The target was a bacterial STAS/SEC14 domain-containing protein.

Target sequence: MSQVQLNQLLNGVTQLETADLERFAEQVNFLLAQRKTPSLPQSEAELLQQINRGLPEATQCRYDELRAKIRAESITPEEHQEFLFLVDMVEQADAERLQHLIELSQLRQVSLPLLMHQLGIHPPAVNV

Starting minibinder sequence: MRDRIDRTIKIFLEAMYLGEKYTDEELEEIVAGLVFGKRGEVPREEYEPFLERFRERYRYLKREFEEERRRQ

Modelled complex:
């Protein structure tokens, strides 16, 4: 990436409202962590740490909020674009968490369903 | 349309191709646990659409996966 391209990105970022800038910074930090940390955790403790990391609470809340707006047919075009971006983040996080769960199940020599039960990861109860 | 659960389903399809065994019911429970996470209860009007979507995506992605394997 040239210095010109970096400056163009920085100019775009400076126009964001404070809340959007904070979300952008979180996403950049997530990408950096992925690039700096090779993909293979070496120990059970590292796998558990990755499994428990999850999405930032604010990101999960915003995803849920926008999904509810889609169901209510009240989402704006700008909100719909934000939702598509969040779907990619959420899908990637779910996939990474599952990969770590599978690796931990192999390390502990237990089935994935049993491991998830042991970790308290259950389907929810359904109310009326 | 692409859904939050698609990459999760693909991971399971690859695992089963390599010899892992999961019933459809087990897959539903595992994915529900991942998607709903820390929620102990969800309304029926939220959970039923999830199940319908999961079954639709799973059927579609399984067919696509099997078709790709036949070409190889």
């Amino acid at each position: 990436m040239s210095q010109v391209q970096l400056n163009q990105l920085l100019n775009g970022v400076t126009q964001l409202e404070t809340a959007d800038l904070e979300r952008f910074a979180e996403q950049v930090n997530f990408l950096l962590a992925q690039r700096k940390t090779p993909s293979l955790p070496q120990s059970e403790a590292e796998l558990l740490q990755q499994i428990n990391r999850g999405l930032p609470e604010a990101t999960q809340c915003r995803y849920d909020e926008l999904r509810a707006k889609i169901r209510a047919e009240s989402i704006t075009p700008e909100e719909h674009q934000e939702f598509l971006f969040l779907v990619d983040m959420v899908e990637q996080a779910d996939a990474e968490r599952l990969q770590h769960l599978i690796e931990l199940s192999q390390l502990r020599q237990v089935s994935l369903p049993l491991l998830m039960h042991q970790l308290g990861i259950h389907p929810p109860a359904v109310n009326v | 349309m692409r859904d939050r659960i698609d990459r999760t389903i693909k991971i399971f399809l690859e695992a089963m191709y390599l010899g892992e065994k999961y019933t459809d019911e087990e897959l539903e429970e595992i994915v529900a646990g991942l998607v709903f996470g820390k929620r102990g209860e969800v309304p029926r009007e939220e959970y039923e659409p999830f199940l319908e979507r999961f079954r639709e995506r799973y059927r579609y992605l399984k067919r696509e996966f099997e078709e790709e394997r036949r070409r190889q």

All structures and effects on binding were computed, reflecting how a prediction model judged the interface, and none was measured.

## Design 1: Thr8

Set against the starting binder, the first parent sequence, p.Thr8Gln came out even in predicted affinity. In the binder's first helix, glutamine kept threonine's contact with target Leu98 and also reached Asp94, for no net benefit. The swap was not kept.

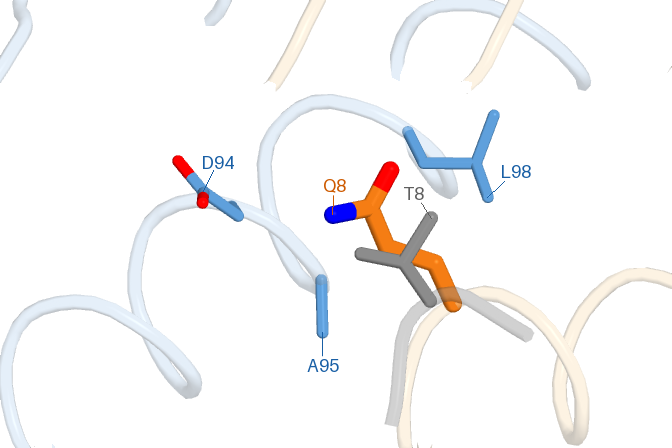
p.Thr8Gln beside target Asp94, Ala95 and Leu98, with the old side chain gray, the new orange and target residues blue. Throughout, dashed lines are the polar contacts of just the one model drawn; the description keeps to bonds found in a majority of the models.

## Design 2: Thr8, Asp24 and Val42

The form carrying p.Thr8Leu, p.Asp24Phe and p.Val42Pro was predicted to grip about as tightly as the parent sequence. Leu8 added contact with target Asp94, while position 24 stayed off the interface. In the binder's strand, proline, which has no backbone NH, lost valine's hydrogen bonds to target Ala125 and Asn127. Gains and losses may have cancelled.

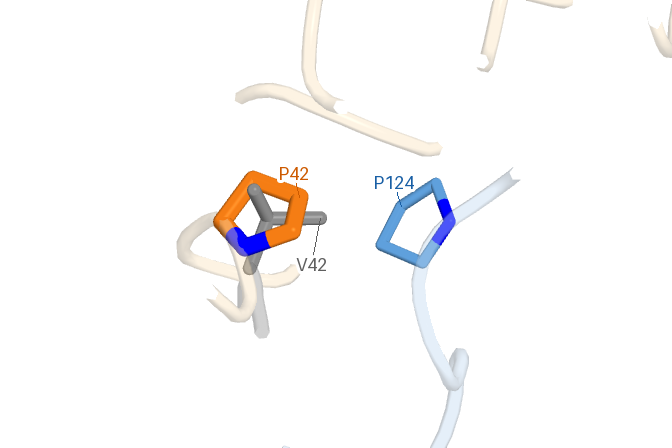
p.Val42Pro beside target Pro124, with the old binder laid onto the new pose.

## Design 3: Ile11

Once p.Ile11Met was introduced, modelled binding became weaker. Both side chains reached from the first helix to target Ala95, Leu98 and Gln99, so the contacts did not explain the decline.

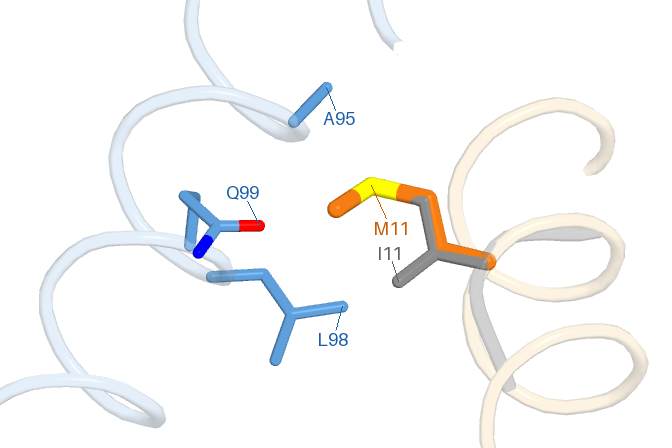
p.Ile11Met among target Ala95, Leu98 and Gln99, with the old binder superimposed.

## Design 4: Phe12

Predicted affinity for p.Phe12Gln went down. Phenylalanine in the first helix had touched target Leu98 and Leu112, whereas glutamine reached only Leu98. A polar amide probably suited this greasy patch poorly.

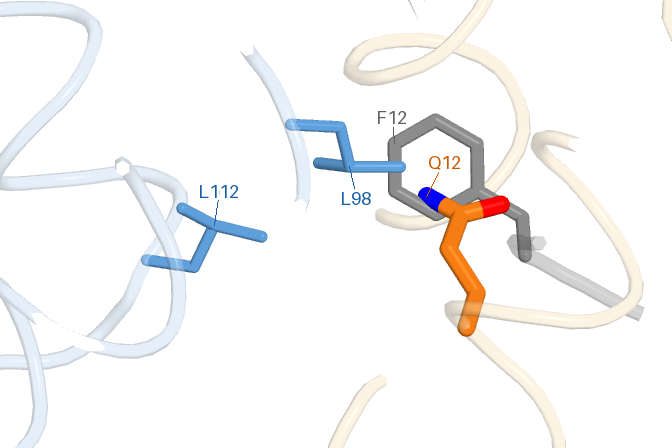
p.Phe12Gln beside target Leu98 and Leu112.

## Design 5: Glu26

In the binder's second helix, p.Glu26Met was predicted to disfavor binding. Methionine settled against target Pro113, which glutamate had only grazed, so the contacts offered no reason for the loss.

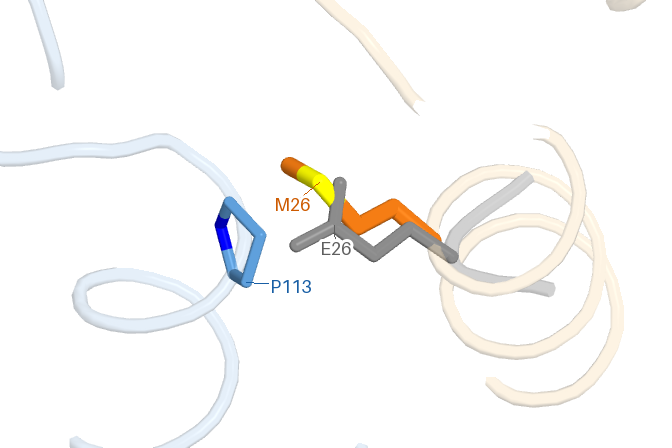
p.Glu26Met next to target Pro113.

## Design 6: Gly33

The computed affinity of p.Gly33Tyr came out level with the parent sequence. Where glycine in the second helix had scarcely met the target, tyrosine hydrogen-bonded to target Arg97 and lay against Met116 and Ile121. Contacts lost elsewhere, with target Pro123 and Pro124, may have offset this.

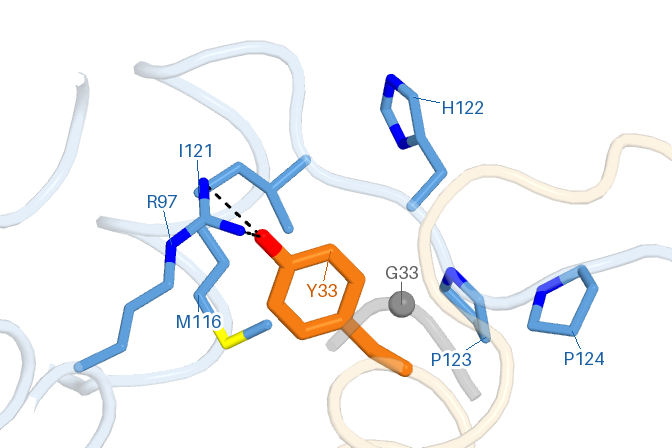
p.Gly33Tyr among target Arg97, Met116 and Ile121 through Pro124.

## Design 7: Thr8, Val42 and Arg44

With p.Thr8Leu, p.Val42Pro and p.Arg44Ser, the binder was expected to hold on about as tightly. Leu8 touched target Ala95 as well as Leu98, while binder positions 42 and 44 gave up their backbone hydrogen bonds. Added nonpolar packing perhaps compensated.

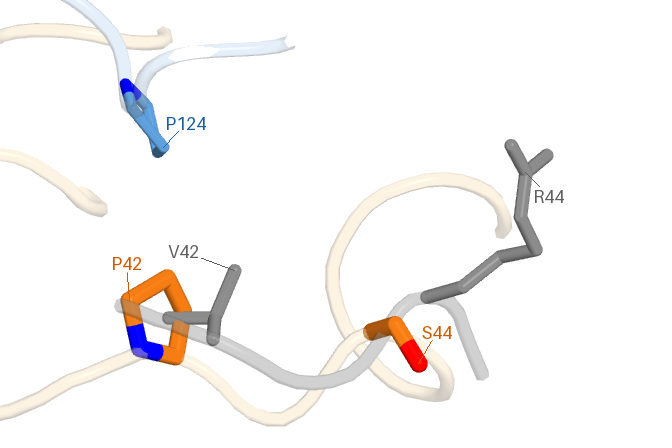
p.Val42Pro and p.Arg44Ser with target Pro124 and the old binder superimposed.

## Design 8: Arg7, Glu29 and Leu34

After p.Arg7Gln, p.Glu29Arg and p.Leu34Tyr went in, predicted binding became far weaker. Binder Arg7 had engaged target Glu91 and Gln92, Glu29 had met Pro123, and Leu34 had rested on Leu98 and Met116. The variant could not be placed reliably, and this design alone could not apportion blame.

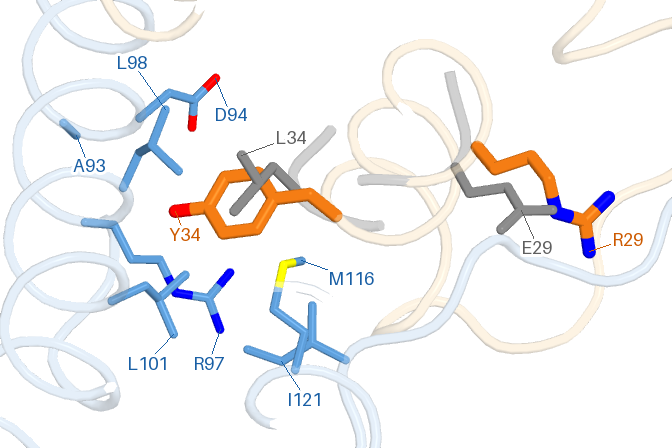
p.Leu34Tyr and p.Glu29Arg laid onto the earlier pose, with target residues including Leu98 and Met116.

## Design 9: Phe36

Predicted affinity for p.Phe36Gly fell sharply. The ring had extended from the second helix onto target Pro124, which glycine hardly reached. Binder Gly40 and Val42 also lost their backbone bonds to target Ala125, suggesting that the ring helped position this stretch for strand pairing.

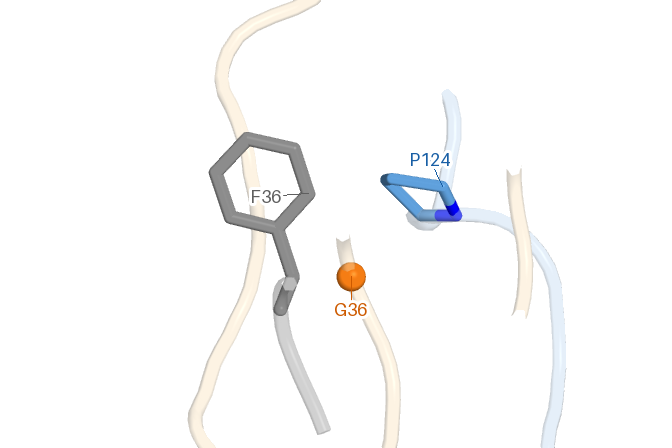
p.Phe36Gly beside target Pro124.

## Design 10: Leu34

On its own, p.Leu34Tyr in the second helix strongly disfavored modelled binding. Leucine had fitted against target Leu98 and Met116, but tyrosine left no trustworthy bound arrangement. Its larger, hydroxyl-tipped ring probably did not fit, which could also account for Design 8.

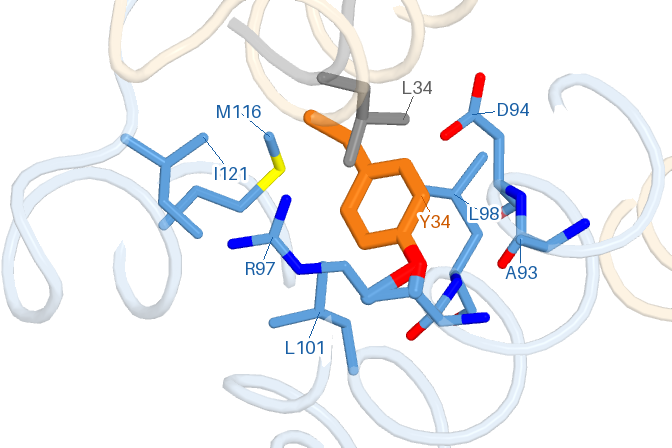
p.Leu34Tyr amid target residues including Arg97, Leu98, Leu101 and Met116.

## Design 11: Glu29

In computed affinity, p.Glu29Val came out behind the parent sequence, still the starting binder. Either residue at this second-helix position leaned on target Pro123, leaving the difference unexplained.

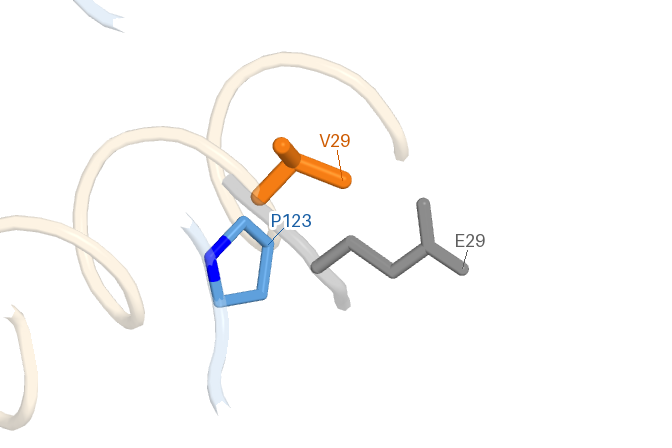
p.Glu29Val next to target Pro123.

## Design 12: Pro49

The p.Pro49Glu form was predicted to grip more tightly and became the parent sequence. Proline in the third helix had made no lasting contact, whereas glutamate formed a salt bridge with target Arg67. Binder Glu46 and Arg53 also met target Arg71 and Arg67, respectively. Charge pairing probably helped, and removing proline may have steadied the helix.

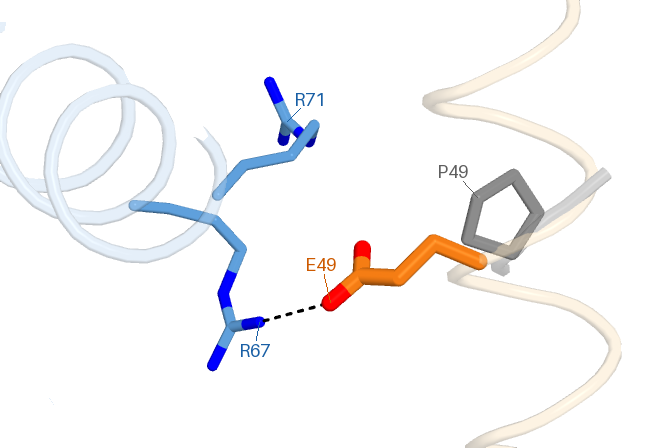
p.Pro49Glu with target Arg67 and Arg71.

## Design 13: Asp6

With p.Asp6His added to the new parent sequence, predicted binding weakened. Histidine in the first helix removed a negative charge near target Glu91 and made a backbone hydrogen bond to it. However, the salt bridges from binder Arg2 to target Asp88 and binder Glu49 to target Arg67 disappeared, perhaps outweighing that relief.

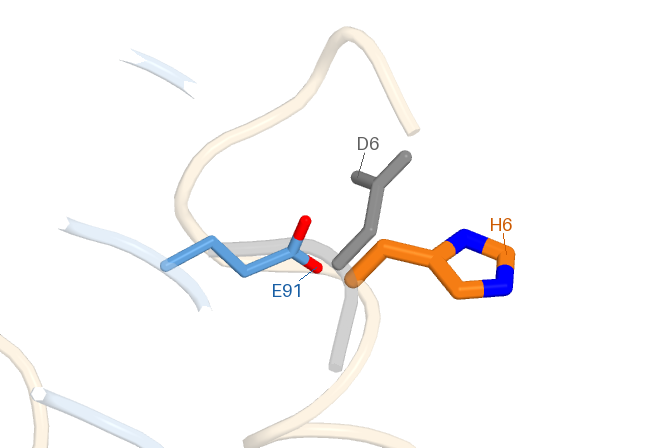
p.Asp6His beside target Glu91.

## Design 14: Thr8

Predicted affinity for p.Thr8Asp dropped steeply. Aspartate still touched target Leu98 but placed its charge beside Asp94, and binder Glu49 lost its salt bridge. Since uncharged glutamine and leucine had been tolerated here, repulsion was the likely cause.

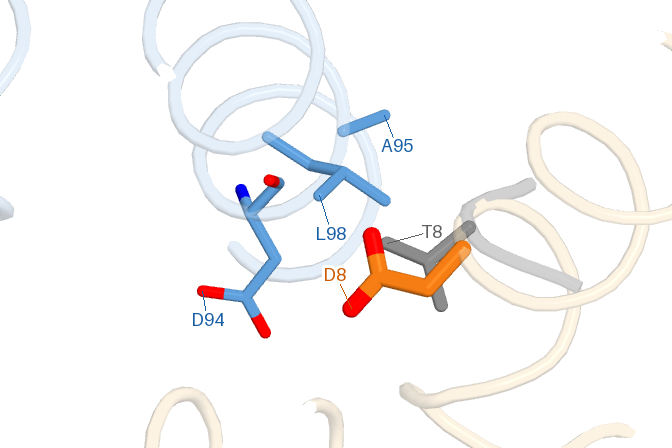
p.Thr8Asp near target Asp94, Ala95 and Leu98.

## Design 15: Arg4, Arg7 and Glu41

Together, p.Arg4Phe, p.Arg7Lys and p.Glu41His heavily disfavored computed binding. In the binder's opening loop, phenylalanine lost arginine's salt bridge to target Asp94 and its contacts with Gln60, Tyr63 and Val90. Binder Lys7 and His41 only brushed the target. Any of the three could have contributed.

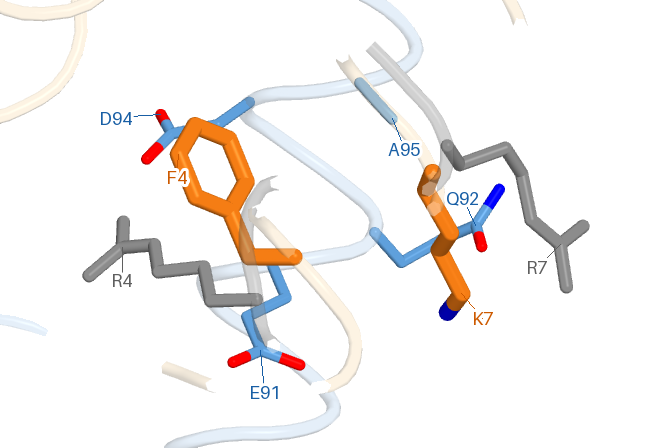
p.Arg4Phe and p.Arg7Lys near target Glu91, Gln92, Asp94 and Ala95, with the old binder superimposed.

## Design 16: Arg4

The predicted affinity of p.Arg4Val came out far behind the parent sequence. Arginine had hydrogen-bonded to target Gln60, lain along Tyr63 and Val90, and paired with Asp94, whereas valine reached only Glu91. Both length and charge appeared to matter, and losing this arginine could explain much of Design 15.

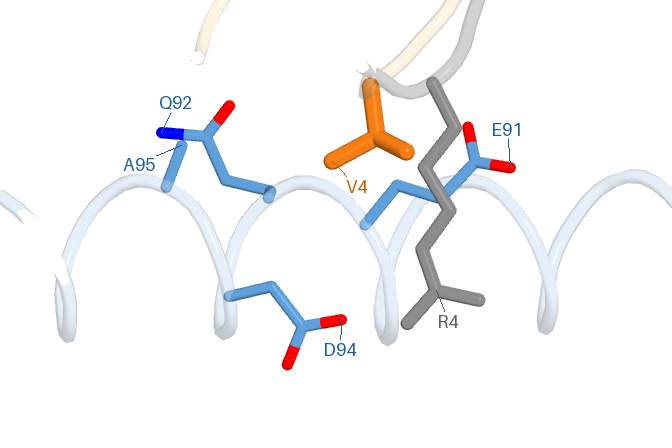
p.Arg4Val near target Glu91 and Asp94, with the old binder superimposed.

## Design 17: Arg2

The p.Arg2Asp form gripped less tightly in the prediction. Arginine in the opening loop had made a salt bridge with target Asp88, but aspartate found no stable partner, plausibly because this acidic surface repelled it.

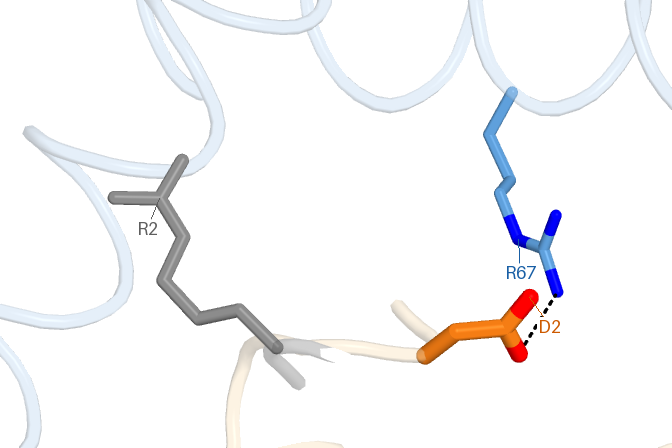
p.Arg2Asp with target Arg67 and the old binder superimposed.

## Design 18: Arg2, Arg4 and Glu49

Once p.Arg2Lys, p.Arg4Lys and p.Glu49Ser were introduced, modelled binding became weaker. Their respective salt bridges to target Asp88, Asp94 and Arg67 all vanished. Lysine kept the charge but apparently could not reproduce arginine's reach and geometry, although the swaps' separate costs remained unknown.

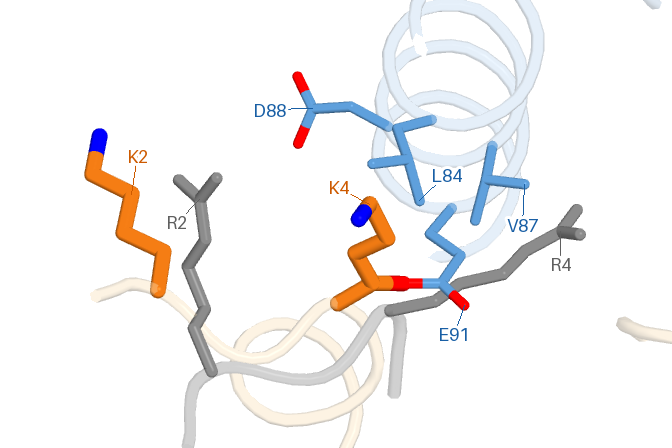
p.Arg4Lys and p.Arg2Lys near target Leu84, Val87, Asp88 and Glu91, with the old binder superimposed.

## Design 19: Ile5, Arg7 and Phe12

With p.Ile5Phe, p.Arg7Lys and p.Phe12Leu, predicted affinity went up, and all three were kept. Phe5 in the binder's opening loop only skimmed target Glu91, Lys7 preserved arginine's contacts with target Glu91, Gln92 and Ala95, and Leu12 held target Leu98 but not Leu112. Unlike glutamine in Design 4, leucine kept position 12 nonpolar. Binder Arg2 and Tyr22 also gained contact with target Val87 and Leu112, respectively. No single swap could be credited.

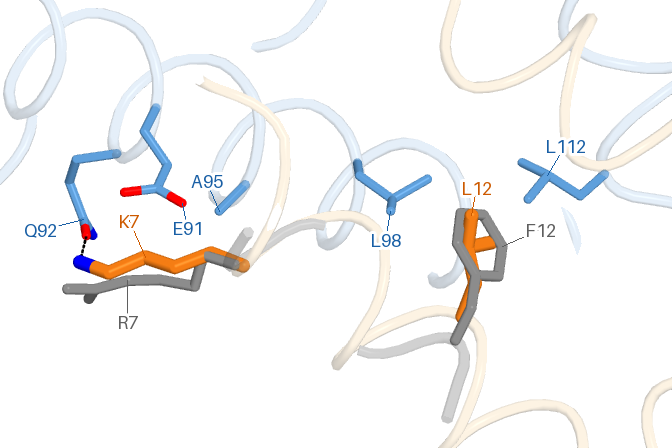
p.Arg7Lys and p.Phe12Leu with target Glu91, Gln92, Ala95, Leu98 and Leu112.

## What the predictions favored

Design 19 was the best overall, combining p.Ile5Phe, p.Arg7Lys, p.Phe12Leu and p.Pro49Glu. Its interface was confidently modelled, and its predicted binding was far better than that of the starting binder.

Final sequence: MRDRFDKTIKILLEAMYLGEKYTDEELEEIVAGLVFGKRGEVPREEYEEFLERFRERYRYLKREFEEERRRQ

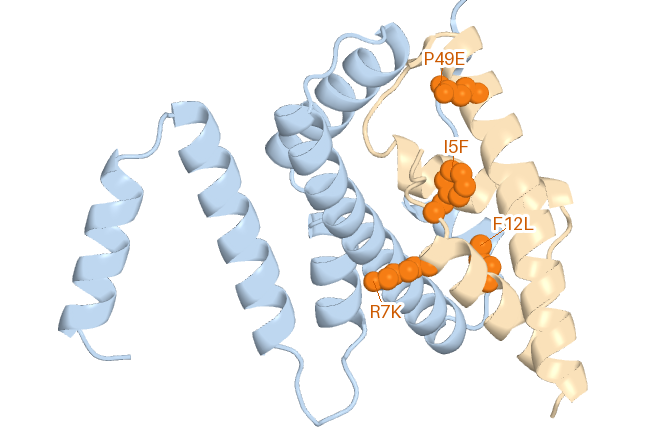
The final complex, with the target pale blue, the binder pale orange and side chains differing from the start as orange spheres.

The predictions favored a nonpolar center flanked by matched charges. Binder Ile11, Leu34 and a hydrophobic residue at position 12 covered the patch around target Leu98, while binder Phe36 rested on target Pro124 beside the strand pairing. Arginines at binder positions 2 and 4 suited target Asp88 and Asp94, and glutamate at 49 suited target Arg67 and Arg71. Binder position 7 could hold arginine or lysine, and position 8 accepted the uncharged residues tried.

In the binder, the predictions argued most strongly against tyrosine at 34, stripping the ring from 36, an acid at 8 and replacing Arg4. They also disfavored histidine at 6, methionine at 11 or 26, glutamine at 12 and valine at 29, and did not reliably reward extra contacts alone.